Designing a nanobody against an ASCH domain-containing protein

The target is an ASCH domain-containing protein from Pseudomonadota: MADELGQLVLAGIKCATAGSVWSYESSGKGVPKPGDLSVVTDANDIPLCIIETVQVDVMPFSAVSEEFAATEGEGDGSLDYWRKVHVDFFTRECESSGRRFSQDMLLACERFRVVYPREAGTRTA

The starting nanobody, numbered sequentially along its chain: QVQLVESGGGLVQAGGSLRLSCAASGFDSSTAWVAWYRQAPGKEREWVAAISEDGGDKKYADSVKGRFTISRDNAKNTVYLQMNSLKPEDTAVYYCYVDLTQEYWGQGTQVTVSA

A model of the two together, with the target as the first chain:
Amino acid sequence: MADELGQLVLAGIKCATAGSVWSYESSGKGVPKPGDLSVVTDANDIPLCIIETVQVDVMPFSAVSEEFAATEGEGDGSLDYWRKVHVDFFTRECESSGRRFSQDMLLACERFRVVYPREAGTRTA
Amino acid sequence: QVQLVESGGGLVQAGGSLRLSCAASGFDSSTAWVAWYRQAPGKEREWVAAISEDGGDKKYADSVKGRFTISRDNAKNTVYLQMNSLKPEDTAVYYCYVDLTQEYWGQGTQVTVSA
């Protein structure tokens, strides 16, 4: 799973990600901000690329759009696929922290671009 | 105990303005994002706006962008929603929300916008 997501980022297919606001706050780092740089790694912590956060929207799980799901680029890029996978992911995350998943849970919906290596993250125009 | 208490609702004519307050107690509101939601009769609850811990980031639902402004005064442990250019479609009970160890909701304040 992690190896697949990193390859989608390198291929320019995955250009967004979503995380729960409460988990960002719990980590002590807070919600991502435009200009932040992050290293994308494979399942063995080997660096694949560096991404830059370009935009962050905060909204509940229930408000995530078809356009954002397509930008995240997982599966067939559909909102239905996005919701199925993310209900499962966030339910597990919440349960591990003694919480309950809710459609009203706030997400940080981050859009990013690959900034290194220079040719990664590009799709054919 | 974590509590959120909304106030400032009322009846207003279309085109008018209201300012809602969400007074927080039992936690330091500067440690968490706070959001406003609303629910009209017979409809599902709808997110309206959210504000970051320090007030530096503010996000709005498309239906209210340019008309509503969220703000906070962390010295008073209070979050505000300034609602301008109100429309009948804005009629709803407005709720304040925070997610700390669990979700917390206020009791709600009624906003009614007459045509």

All structures and changes in binding described here are computed predictions, with no laboratory measurement behind them.

1. The first swap is T101D, in the binder's CDR3, where threonine only grazes target R99. The variant is predicted to be advantageous and becomes the current lead. Aspartate makes no closer contact, so any benefit may come from longer-range attraction to the positive arginine.

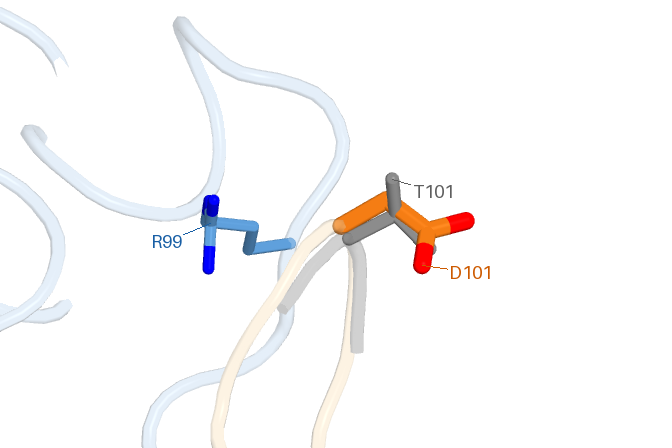
T101D beside target R99, with the old side chain in gray, the new one in orange and target residues in blue. The close-ups each come from a single predicted structure, whose polar contacts are dashed; the description keeps to bonds found in a majority of the models.

2. Next door, binder L100 hydrogen-bonds through its backbone to target R99. Swapping it for methionine, L100M, gives a far poorer predicted binder. No reliable binding pose emerges. Methionine offers the same backbone groups as leucine, so the contacts do not explain the loss.

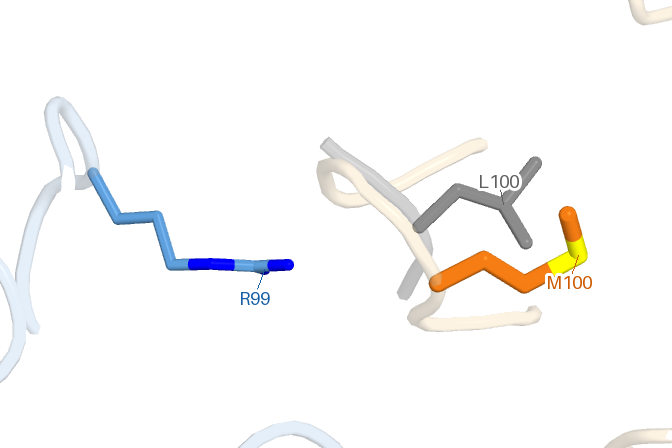
L100M with target R99.

3. T31A shortens a CDR1 residue that brushes target E25. The swap is predicted to be damaging. Alanine keeps the same faint contact, and the cost may lie in how threonine supports the binder's own loop.

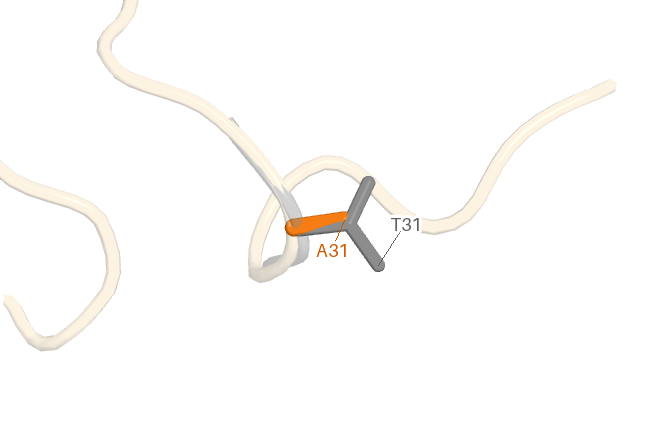
T31A, with no target residue near enough to be drawn.

4. D101S removes the charge from the CDR3 aspartate at the fringe of target R99. The result is a poorer predicted binder than the current lead. Serine lightly touches target G98 and R99. Like the original threonine it is neutral, which fits a benefit from negative charge here in this design.

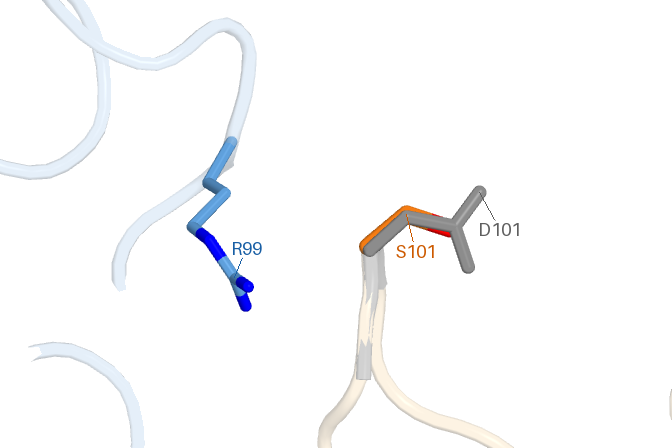
D101S with target R99.

5. This variant combines T31K, Y97L, D99E and D101S. In the current lead, binder T31 and D101 skim target E25 and R99, respectively. Binder Y97 rests on target L106, while binder D99 lies against target W22 and forms a salt bridge with R99. Together the swaps are predicted to be severely damaging. The complex has no dependable pose, and the loss cannot be assigned to one swap.

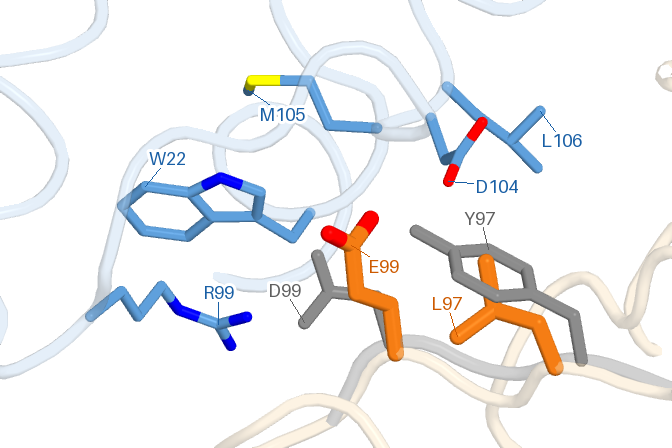
D99E and Y97L among target W22, R99, D104, M105 and L106.

6. A35S, Y97W, D101I and E103D also arrive together. Binder A35 grazes target L106 and Y97 packs against it, while D101 lies near target R99 and E103 hydrogen-bonds to target S102. This variant is a much poorer predicted binder, again without a trustworthy pose. A bulkier ring at 97 or a shorter reach at 103 could disturb the fit, but neither is tested alone.

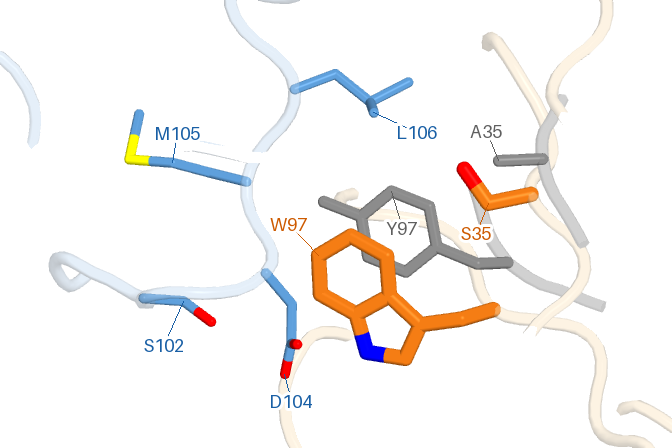
Y97W and A35S near target S102, D104, M105 and L106.

7. T31N puts an amide in place of the CDR1 threonine that brushes target E25. The prediction is that this is damaging. Asparagine touches E25 just as lightly. Since alanine also falls short, threonine's branched shape may matter more than polarity alone.

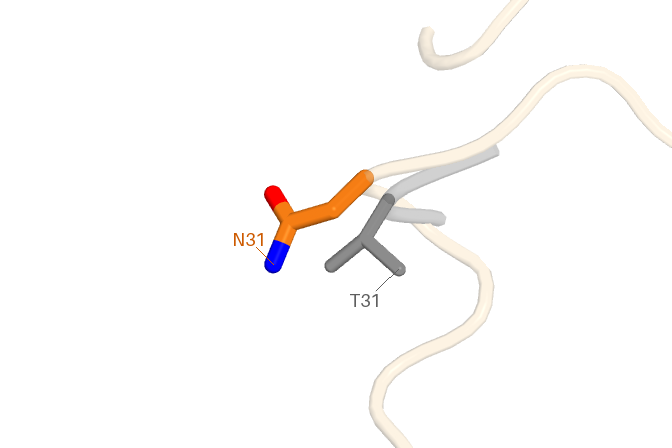
T31N, with no target residue within drawing range.

8. A32K lengthens the next CDR1 residue, an alanine that scarcely reaches target E25. A better predicted binder results, and it becomes the current lead. Lysine now lies against E25, which sits on a target helix. Its long chain probably supplies contact that alanine cannot, and its positive charge suits the glutamate.

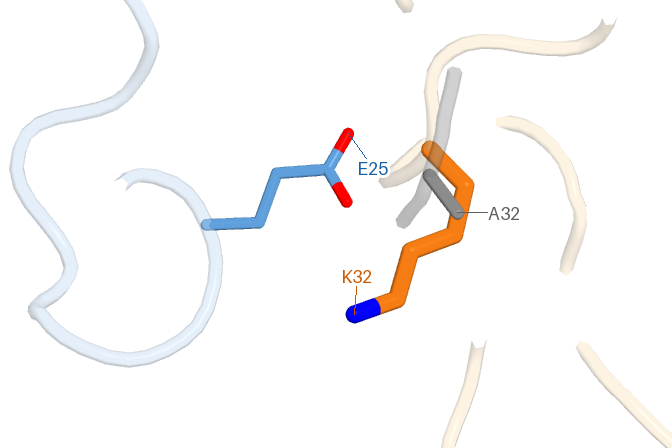
A32K with target E25.

9. In CDR2, binder E53 sits close to target E25, an apparently unfavorable pairing of negative charges. E53Y replaces it with a neutral aromatic ring and is predicted to be highly damaging. Tyrosine only grazes target K33. Meanwhile binder W33 loses its packing on target V31, and binder D57 loses its salt bridge to target K33. These losses plausibly outweigh any relief from repulsion.

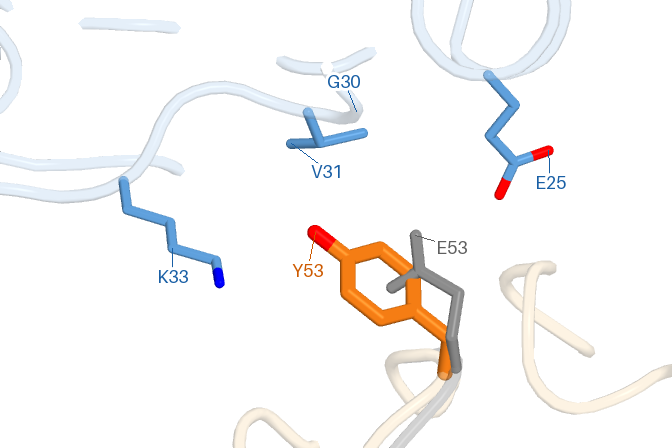
E53Y near target E25, G30, V31 and K33.

10. The next variant carries S29T, K59M, D99N and L100E. Binder S29 has no lasting target contact, while K59 hydrogen-bonds to the backbone of target V56 and rests on V58. Binder D99 meets target W22 and pairs with R99, to which L100 makes a backbone hydrogen bond. The combination is predicted to be advantageous, and all its swaps enter the current lead.

Binder T29 still makes no steady contact. Binder M59 gives up the hydrogen bond and packs along the target strand at D57 and V58. Binder N99 stays against W22 and trades the salt bridge for a hydrogen bond to R99, while E100 keeps the backbone bond. Binder K32 now also lies near the similarly charged R99. Nonpolar packing at 59 and an acid near the arginine at 100 are plausible gains, but no swap can be credited individually.

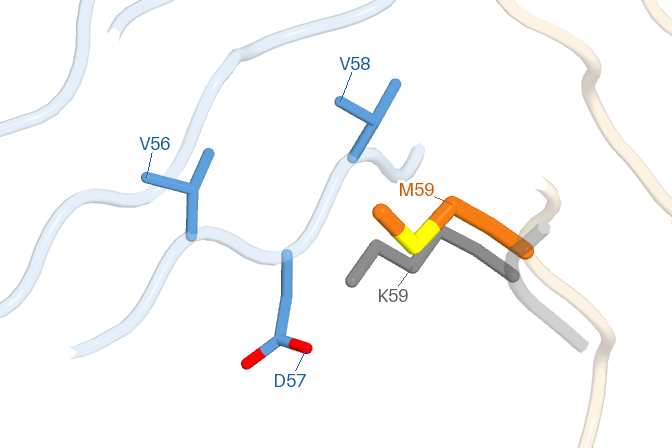
K59M with target V56, D57 and V58.

11. A50R introduces a long, charged side chain in CDR2, where alanine just reaches target L106. The variant is a far poorer predicted binder and has no credible pose. Arginine probably finds too little room, and too nonpolar a setting, beside the leucine.

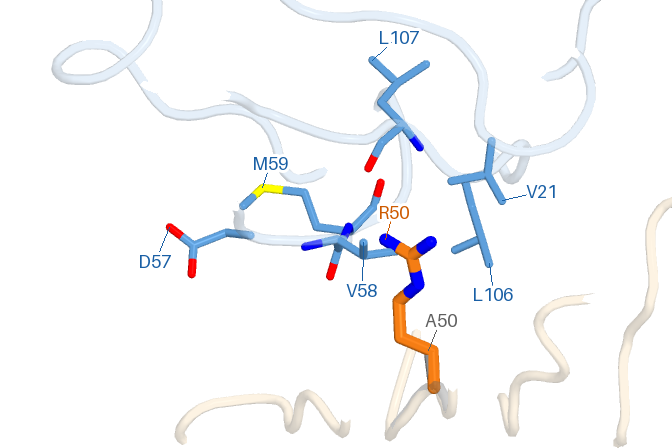
A50R laid onto the current lead's pose, near target V21, D57, V58, M59, L106 and L107.

12. In the current lead, binder K32 both packs against target E25 and forms a salt bridge with it, while lying near target R99. K32V is predicted to be strongly damaging. Valine still meets E25 but cannot pair with its charge, and binder Y97 loses its packing on target L106. Contact with E25 alone thus seems insufficient without lysine's charge or reach.

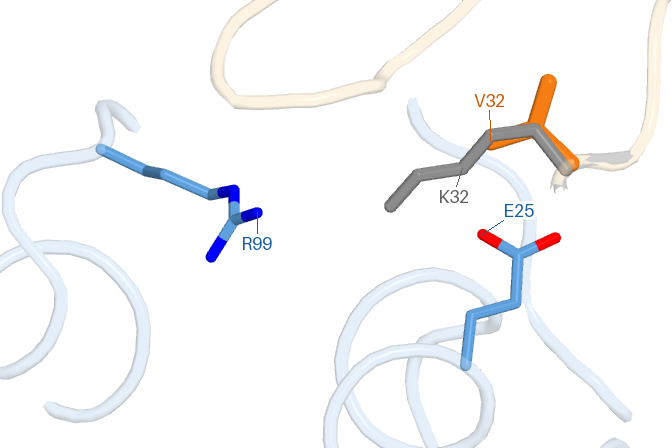
K32V with target E25 and R99.

13. Y97I replaces the CDR3 ring resting on target L106 with a smaller, branched side chain. This yields a much poorer predicted binder. Isoleucine makes no steady contact, and the interface rearranges. Binder W47 now meets L106 and binder E53 moves from target E25 to pair with K33, while binder K32 loses its salt bridge to E25 and its proximity to R99. Tyrosine likely helps set the orientation of the whole nanobody.

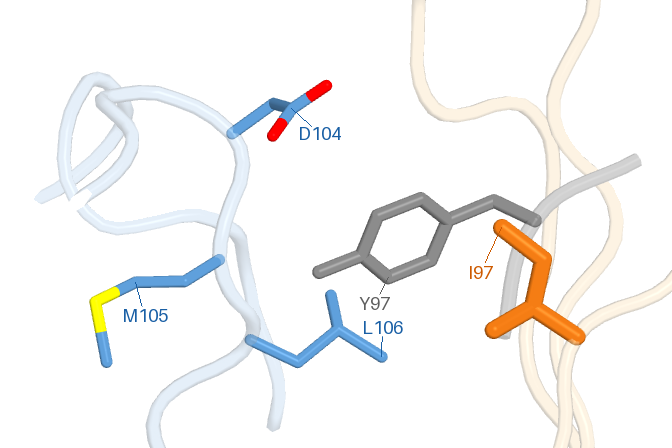
Y97I near target D104, M105 and L106.

14. D101S returns on the current lead, where the aspartate skims target G98 and R99. This time the swap is predicted to be tolerated, with essentially no change, and D101 stays. Serine still grazes R99. The contrast with variant 4 suggests that context matters: binder E100 may now supply the local negative charge.

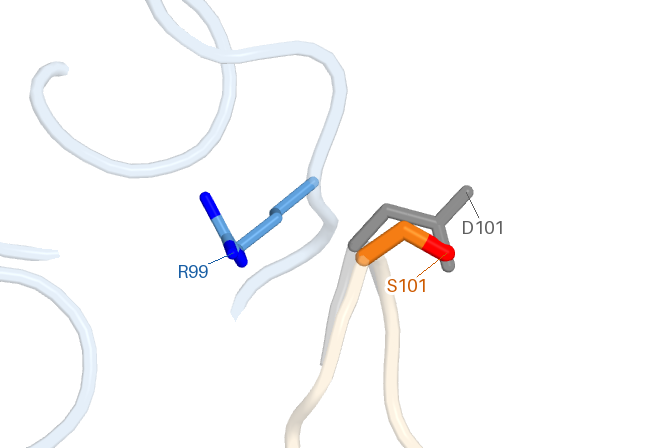
D101S beside target R99.

15. E53Y is also tried on the current lead, whose glutamate remains close to target E25. The swap is predicted to be damaging, though less severely than in variant 9. Tyrosine finds no stable contact. In both settings, removing an apparent repulsion fails to help, perhaps because the ring gains no useful partner.

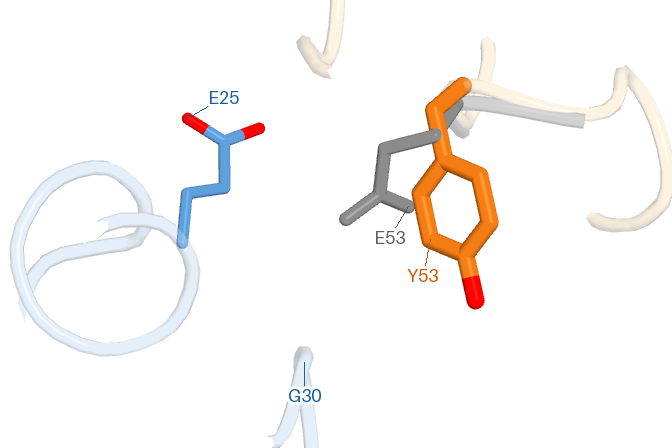
E53Y near target E25 and G30.

16. K32A restores the original alanine in place of the lysine paired with target E25. The predicted damage is large. Alanine hardly reaches E25, binder Y97 loses target L106, and binder N99 loses target W22. Binder E53 now presses against E25, and binder E103 approaches target D104, both acid against acid. As with valine, the effects spread, suggesting that lysine helps hold the interface in position.

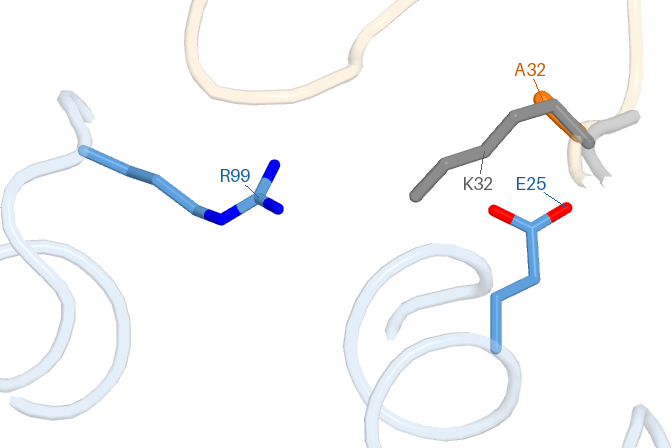
K32A with target E25 and R99.

17. A35G removes the CDR1 methyl group that lightly touches target L106. It is predicted to be tolerated, with no clear gain or loss, so A35 stays. Glycine makes no steady contact, which suggests that the methyl contributes little.

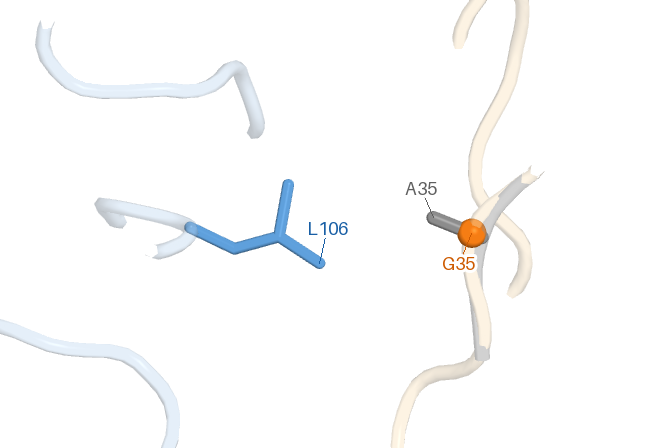
A35G with target L106.

The best design is variant 10, a far better predicted binder than the starting nanobody, with a confidently modelled interface. It carries S29T, A32K, K59M, D99N, L100E and T101D.

Its sequence is: QVQLVESGGGLVQAGGSLRLSCAASGFDTSTKWVAWYRQAPGKEREWVAAISEDGGDKMYADSVKGRFTISRDNAKNTVYLQMNSLKPEDTAVYYCYVNEDQEYWGQGTQVTVSA

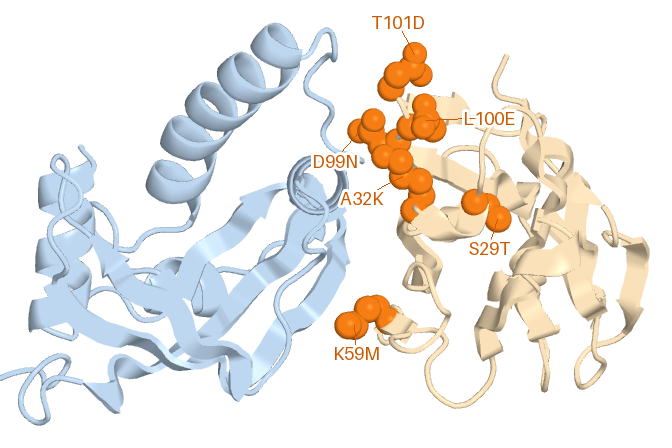
The final complex, with the target in pale blue, the binder in pale orange and side chains that differ from the start as orange spheres.

For this target, the predictions most clearly favor a long, positive side chain at binder position 32, facing target E25, and tyrosine at 97, against target L106. Around target W22 and R99 they favor a polar, acid-bearing CDR3, here N99, E100 and D101, although the charge at 101 appears dispensable in the final setting. Methionine at 59 suits the target strand at D57 and V58, but its support, like that for N99 and E100, comes only from a combined variant.

Other modelled contacts are present at both start and finish and are never tested by a single swap. Binder W33 covers target V21, V31 and V58 and makes a backbone hydrogen bond to E25. Binder D57 pairs with target K33, and binder E103 hydrogen-bonds to target S102. The framework also takes part: binder W47 rests on target P60, and binder Y37, R45 and W105 surround target D104.

The predictions favor keeping binder T31 and E53, despite their unpromising contacts, and a small residue at 50. They argue against short nonpolar side chains at 32, arginine at 50, tyrosine at 53, isoleucine at 97 and methionine at 100.